The target was a pyruvate:ferredoxin oxidoreductase core domain-containing protein from Thermoprotei.

Target sequence: MTGLTHDERGYPNLTKEASWKLVTRLVRKIRENARKIAQWDEMYIDDSKIIVIAYGSVSGSAKKAIRIAREKGIKVGLFRPRIAWPFPVWRIEELDSRNSIDAFIVVEVNMGQIYHVVKEYVKNAKVVHVPYAPGYLPEPEYILSHIEKSYSG

Starting minibinder: QEEEEEEEEEELDKIAEKIMEESDEFFERLEEEADELDIEEMEDAFEEFELKLLYEFIAAGGSLSQFRELMEVLSYRFYLFLKARQ

All structures and effects on binding were computed predictions, presumably reasonable but never measured.

## Variant 1

Variant p.Leu64Gln showed no change in predicted affinity relative to its parent, the starting design, and was not kept. On binder helix 3, glutamine still met target Met111, although the backbone hydrogen bond to target Gln113 disappeared.

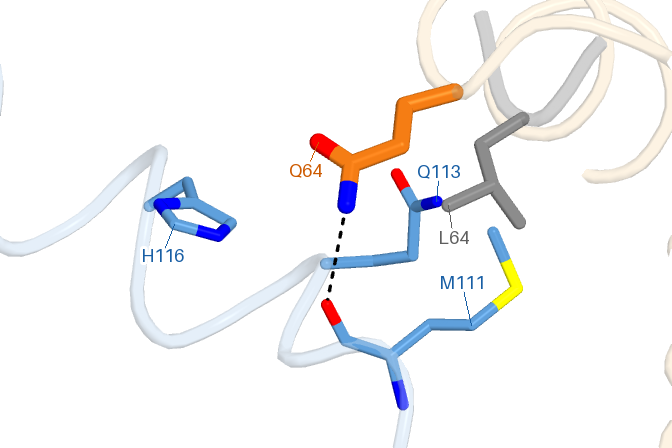
The p.Leu64Gln swap near target Met111 and Gln113, with the old side chain gray, the new one orange and target residues blue. Dashes in these pictures mark polar contacts in a single prediction; the description keeps to bonds found in a majority of the models.

## Variant 2

Under p.Glu69Met, predicted affinity rose, and this variant became the parent. Glutamate on helix 3 had contacted target Val27, whereas methionine also reached Trp20 and Thr24. A flexible, nonpolar side chain probably suited this largely hydrophobic patch better than a charge. Binder Leu70 also gained contact with target Trp20 and Val23, while binder Phe57 left Trp20.

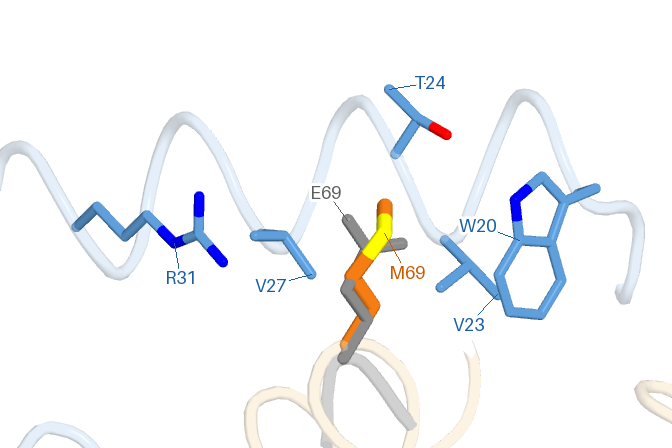
The p.Glu69Met swap beside target Trp20, Thr24 and Val27.

## Variant 3

Combining p.Asp13Ile, p.Glu40Asp, p.Phe78Trp and p.Tyr79Trp brought a large predicted loss in binding. On helix 1, isoleucine could not reproduce the hydrogen bond from binder Asp13 to the target Trp20 backbone. Binder Trp78 only grazed target Ile83, and binder Trp79 traded target Gln39 for Ile83, suggesting that larger rings fitted poorly.

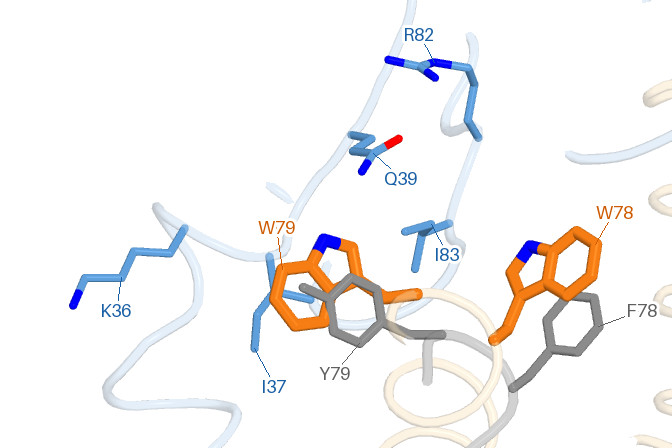
The p.Phe78Trp and p.Tyr79Trp swaps near target Ile37, Gln39 and Ile83.

## Variant 4

The variant with p.Glu31Tyr, p.Glu50Ser, p.Tyr55Met and p.Phe81Ile was predicted to perform worse than the parent. Binder Glu50, on helix 2, had lain against target Tyr55 and hydrogen-bonded to it; serine, probably too short, did neither. Binder position 31 also lost target Arg9, so the cause was not isolated.

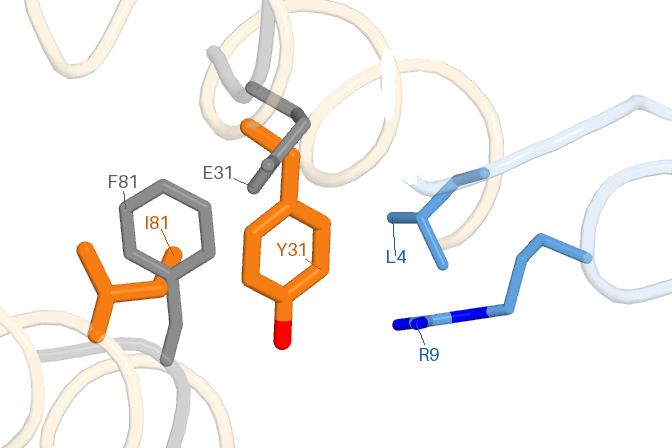
The p.Glu31Tyr and p.Phe81Ile swaps, with target Leu4 and Arg9 and the old binder overlaid on the new pose.

## Variant 5

Together, p.Glu17Ala, p.Glu50Leu, p.Leu54Asn and p.Glu72Met lowered predicted affinity. Binder Met72 added contact with target Ile30 but gave up glutamate's salt bridge to Arg31, and binder Leu50 lost target Tyr55. The added nonpolar packing apparently did not compensate for these polar interactions.

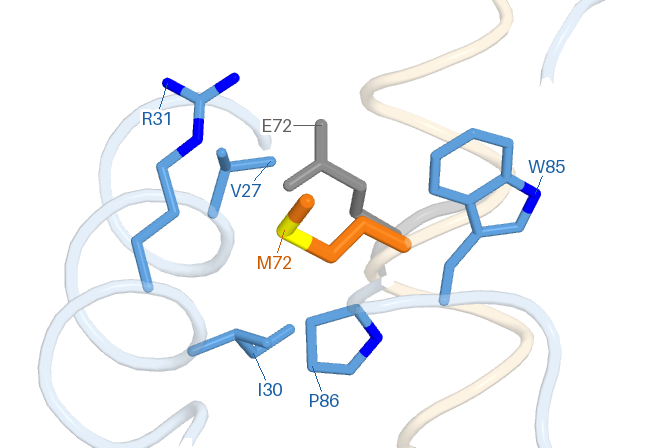
The p.Glu72Met swap among target Val27, Ile30, Arg31 and Trp85.

## Variant 6

Under p.Asp24Ser, p.Glu50Ala, p.Val73Leu and p.Phe81Val, predicted affinity fell steeply. Binder Leu73 reached target Val23 as well as Leu26, but binder Ala50 lost the hydrogen bond and packing with target Tyr55. That loss may have contributed, though the contacts did not explain the size of the drop.

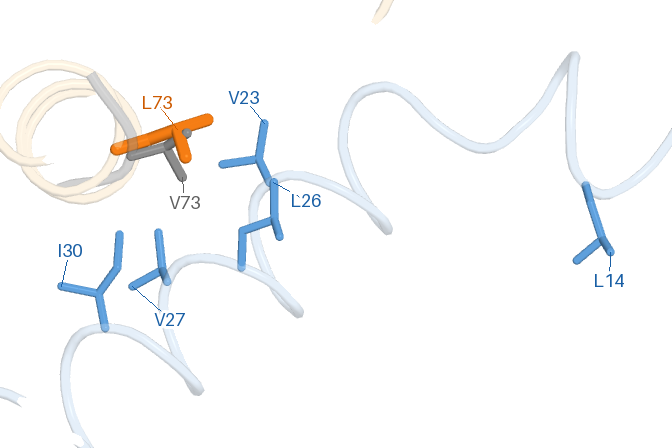
The p.Val73Leu swap beside target Val23 and Leu26.

## Variant 7

Repeating p.Leu64Gln in the Met69 parent made no difference to predicted binding, and it was again set aside. Contact with target Met111 persisted, and this time the backbone hydrogen bond to target Gln113 appeared, suggesting that it mattered little.

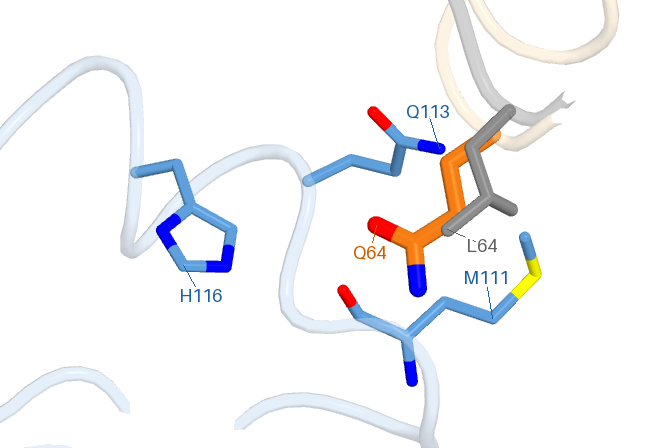
The p.Leu64Gln swap near target Met111, Gln113 and His116.

## Variant 8

The p.Ser65Lys variant was predicted to perform on par with the parent and was not retained. Neither side chain at this helix 3 position engaged the target consistently, so the added charge presumably had no partner.

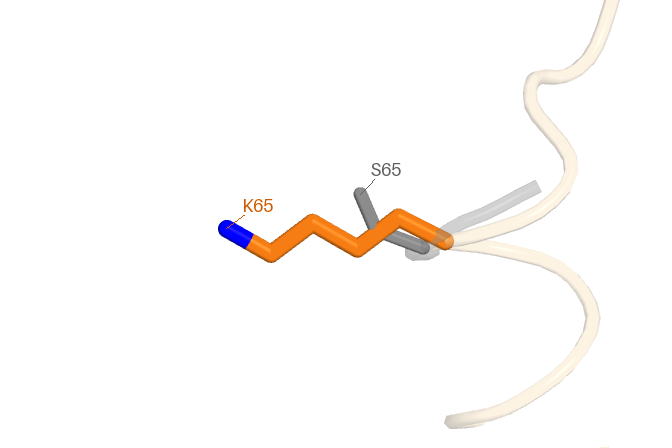
The p.Ser65Lys swap, with no target residue close enough to draw.

## Variant 9

The variant carrying p.Leu12Tyr, p.Asp13Gly, p.Glu31Leu and p.Glu50Pro showed a large loss in predicted affinity. Binder Tyr12 only skimmed target Trp20, where leucine had packed, and binder Gly13 lost the hydrogen bond to that residue's backbone. Contacts with target Arg9 and Tyr55 also vanished. Glycine and proline may additionally have destabilized the binder's helices.

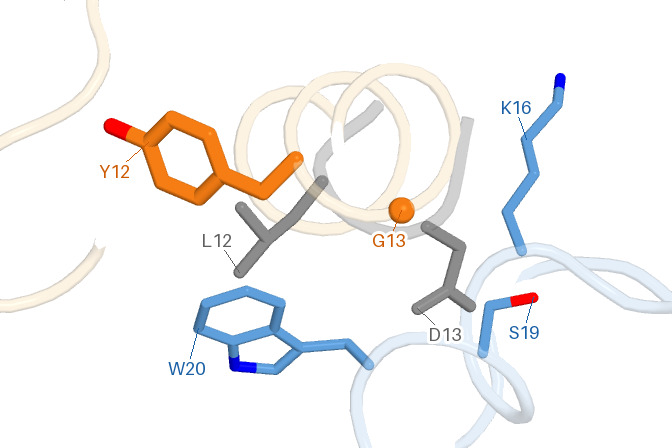
The p.Leu12Tyr and p.Asp13Gly swaps near target Ser19 and Trp20.

## Variant 10

Under p.Glu31Ala, p.Glu47Asp, p.Tyr79Phe and p.Leu80Phe, predicted affinity declined. Binder Glu47, on helix 2, had hydrogen-bonded to the side chain and backbone of target Ser57; the shorter aspartate lay against Tyr55 and Val109 instead. The pose shifted, binder Asp44 took over Ser57, and binder Glu50 lost target Tyr55. Side-chain length may therefore have helped position this helix.

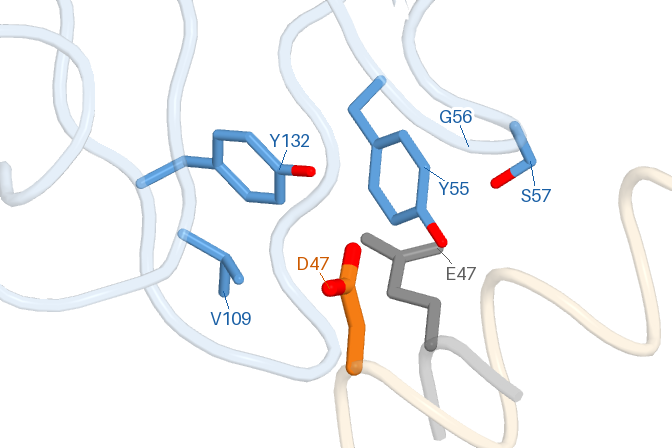
The p.Glu47Asp swap near target Tyr55, Ser57 and Val109.

## Variant 11

The combination of p.Ala16Met, p.Met69Leu, p.Leu70Ile and p.Tyr76Phe weakened predicted binding. Binder Met16 added target Ser19 and Val23, and binder Phe76 kept target Ile30 and Ile37. However, binder Leu69 lost target Thr24 and binder Ile70 lost target Val23, suggesting that shape mattered here as well as hydrophobicity.

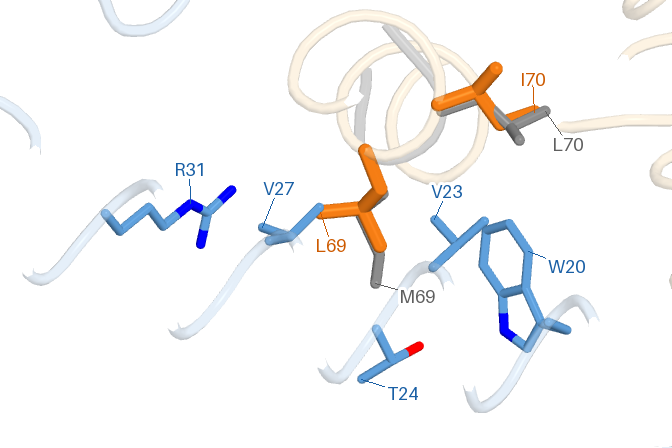
The p.Met69Leu and p.Leu70Ile swaps beside target Trp20, Val23 and Thr24.

## Variant 12

With p.Met20Tyr, p.Glu31Arg, p.Gln66Glu and p.Leu70Asp, the binder was predicted to perform far worse than the parent. Binder Tyr20 lost methionine's packing against target Leu14 and Ala18, and the pose shifted. Binder Glu66 and Asp70 retained only glancing contact with target Trp20 and Val23, respectively, consistent with acidic groups being unsuited to this nonpolar surface.

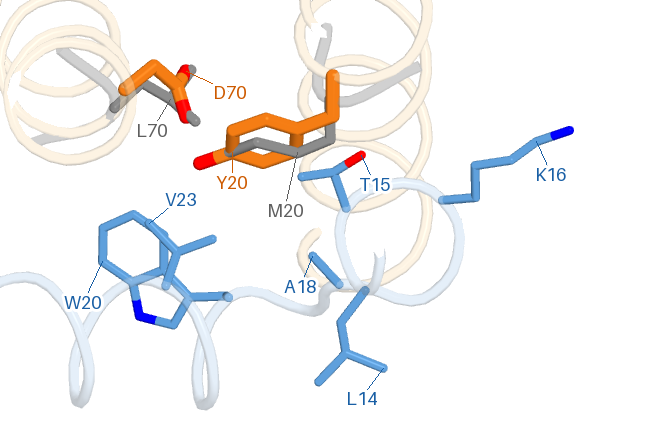
The p.Met20Tyr and p.Leu70Asp swaps near target Leu14, Ala18, Trp20 and Val23.

## Variant 13

The variant with p.Asp13Asn, p.Ala16Val, p.Glu17His and p.Ser63Thr gained predicted affinity and became the parent. Binder Asn13 preserved the hydrogen bond to the target Trp20 backbone. Binder Val16 extended alanine's contact with target Trp20 to Ala18 and Ser19, and binder His17 settled against Ala18, which glutamate had only brushed. Thr63, in a binder loop, made no lasting contact. Closer packing by helix 1 plausibly helped, but no swap could be credited alone.

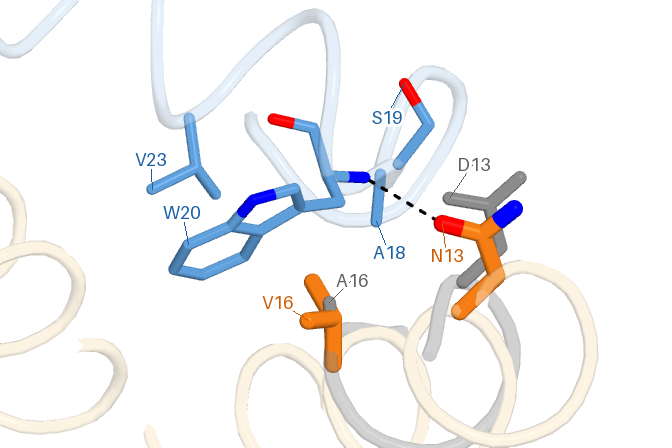
The p.Asp13Asn and p.Ala16Val swaps beside target Ala18, Ser19 and Trp20.

## Variant 14

Under p.Glu21Ser, p.Gln66Leu, p.Met69Phe and p.Arg77Glu, predicted affinity dropped sharply. Binder Phe69, like leucine earlier, kept target Trp20 and Val27 but missed Thr24, perhaps lacking methionine's flexibility. Binder Leu66 still met target Trp20 and the other positions made no stable contact, leaving the size of the loss unexplained.

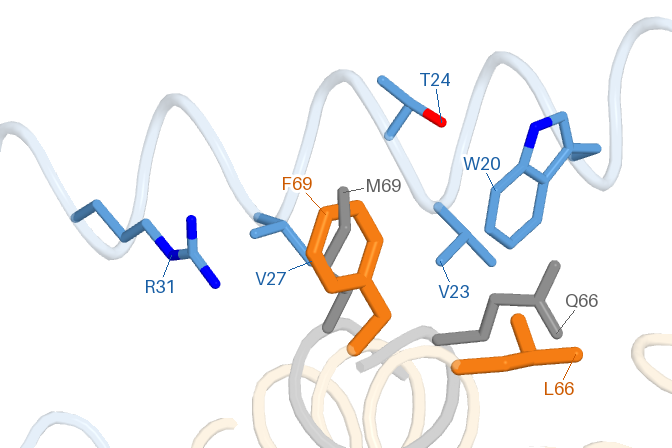
The p.Met69Phe and p.Gln66Leu swaps near target Trp20, Thr24 and Val27.

## Variant 15

On its own, p.Tyr79Asp reduced predicted binding. Tyrosine, late in helix 3, had contacted target Ile37, Gln39 and Ile83 and hydrogen-bonded to the Lys36 backbone. Aspartate hydrogen-bonded to Gln39 and kept Ile83 but lost Lys36 and Ile37. The site apparently favored a ring with a hydroxyl, consistent with the losses in the variants containing tryptophan or phenylalanine.

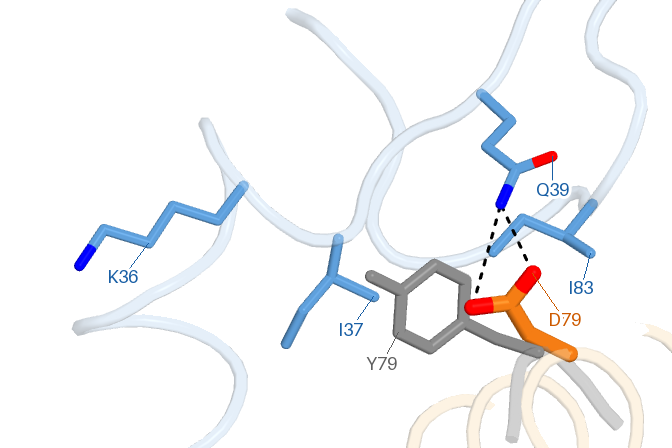
The p.Tyr79Asp swap among target Lys36, Ile37, Gln39 and Ile83.

## Variant 16

The variant with p.Glu31Asn, p.Tyr55Arg, p.Arg68Lys and p.Glu72Arg was predicted to perform far below the parent. Binder Arg72 lost the salt bridge to target Arg31 and the contact with Val27, as might be expected of a charge reversal. Binder Lys68 also moved from target Trp85 to Gln113, and binder Arg55 lost target Pro134.

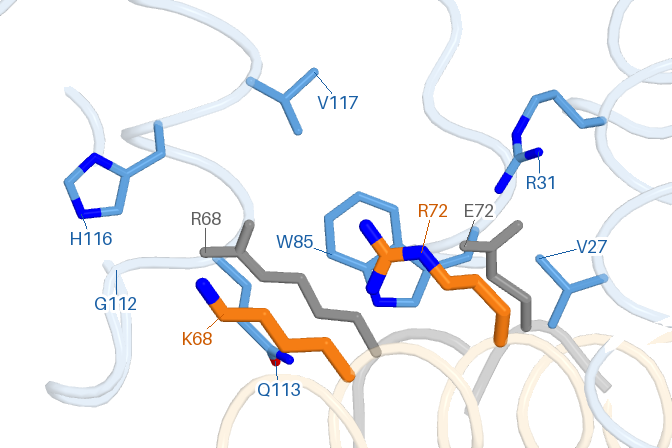
The p.Glu72Arg and p.Arg68Lys swaps near target Arg31, Trp85 and Gln113.

## Variant 17

Together, p.Glu9Tyr, p.Leu51Lys, p.Glu72Lys and p.Leu80Phe produced a large loss in predicted affinity. Binder Lys72 placed a positive charge beside target Arg31, probably turning attraction into repulsion. Binder Lys51 largely withdrew from target Val109, binder Phe80 lost target Pro12, and binder Glu47 lost its bonds to target Ser57. New contact between binder Tyr9 and target Trp20 was evidently insufficient.

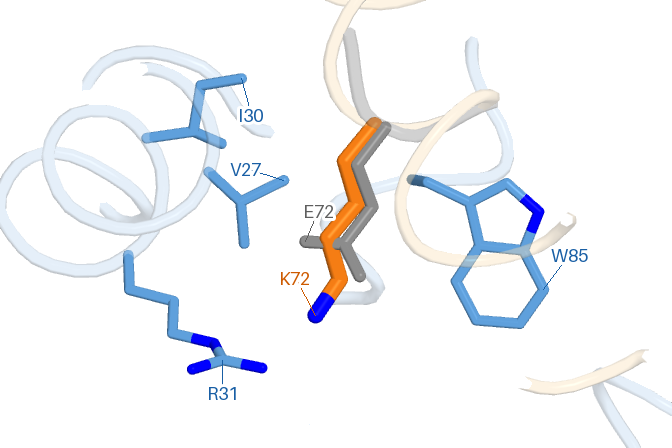
The p.Glu72Lys swap among target Val27, Ile30, Arg31 and Trp85.

## Variant 18

Under p.Glu21Ile, p.Asp24Asn, p.Glu47Lys and p.Gln66Leu, predicted affinity fell markedly. Binder Lys47 hydrogen-bonded to target Tyr132 and the Tyr55 backbone, leaving Ser57 to binder Asp44, as Asp47 had done. This arrangement seemed a poor substitute, although binder Asn24 also lost the hydrogen bond to target Thr15 and binder Leu66 scarcely reached target Trp20.

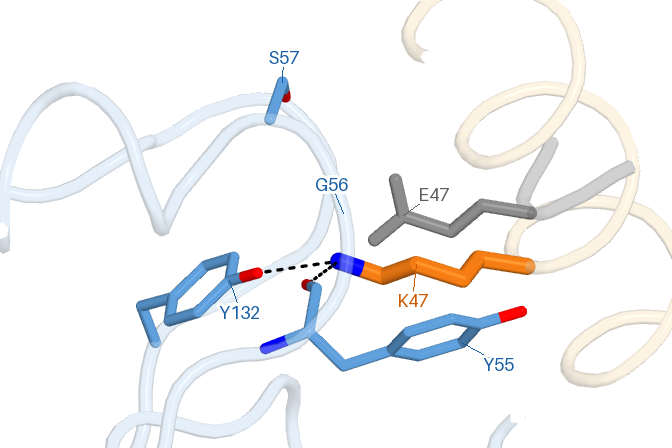
The p.Glu47Lys swap near target Tyr55, Ser57 and Tyr132.

## Final design and target preferences

Variant 13 was the best design overall, with a confidently modelled interface and better predicted binding than the start. It carried p.Glu69Met together with p.Asp13Asn, p.Ala16Val, p.Glu17His and p.Ser63Thr.

Final sequence: QEEEEEEEEEELNKIVHKIMEESDEFFERLEEEADELDIEEMEDAFEEFELKLLYEFIAAGGTLSQFRMLMEVLSYRFYLFLKARQ

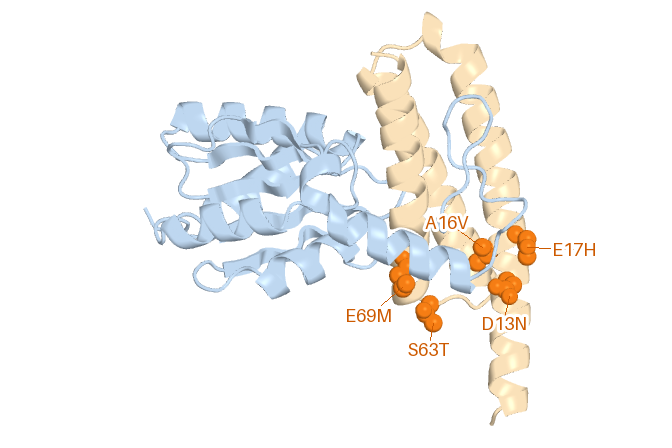
The final complex, with the target pale blue, the binder pale orange and side chains differing from the start as orange spheres.

The predictions favored close, uncharged packing from target Ala18 to Val27, supplied by binder Leu12, Val16, Met20, Met69 and Val73, with asparagine or aspartate at binder position 13 bonding to the target Trp20 backbone. They also favored binder glutamates at 47, 50 and 72, facing target Ser57, Tyr55 and Arg31, respectively, and binder Tyr79 spanning target Lys36, Ile37 and Ile83. Only the preferences for Met69 and Tyr79 were supported by single swaps; the rest were inferred from combinations. Binder positions 64 and 65 tolerated the swaps tried.

The predictions argued against acidic groups on the target's Trp20 to Val27 patch, positive charges facing its Arg31, helix-breaking residues, and extra nonpolar contact obtained at the cost of an established hydrogen bond or salt bridge.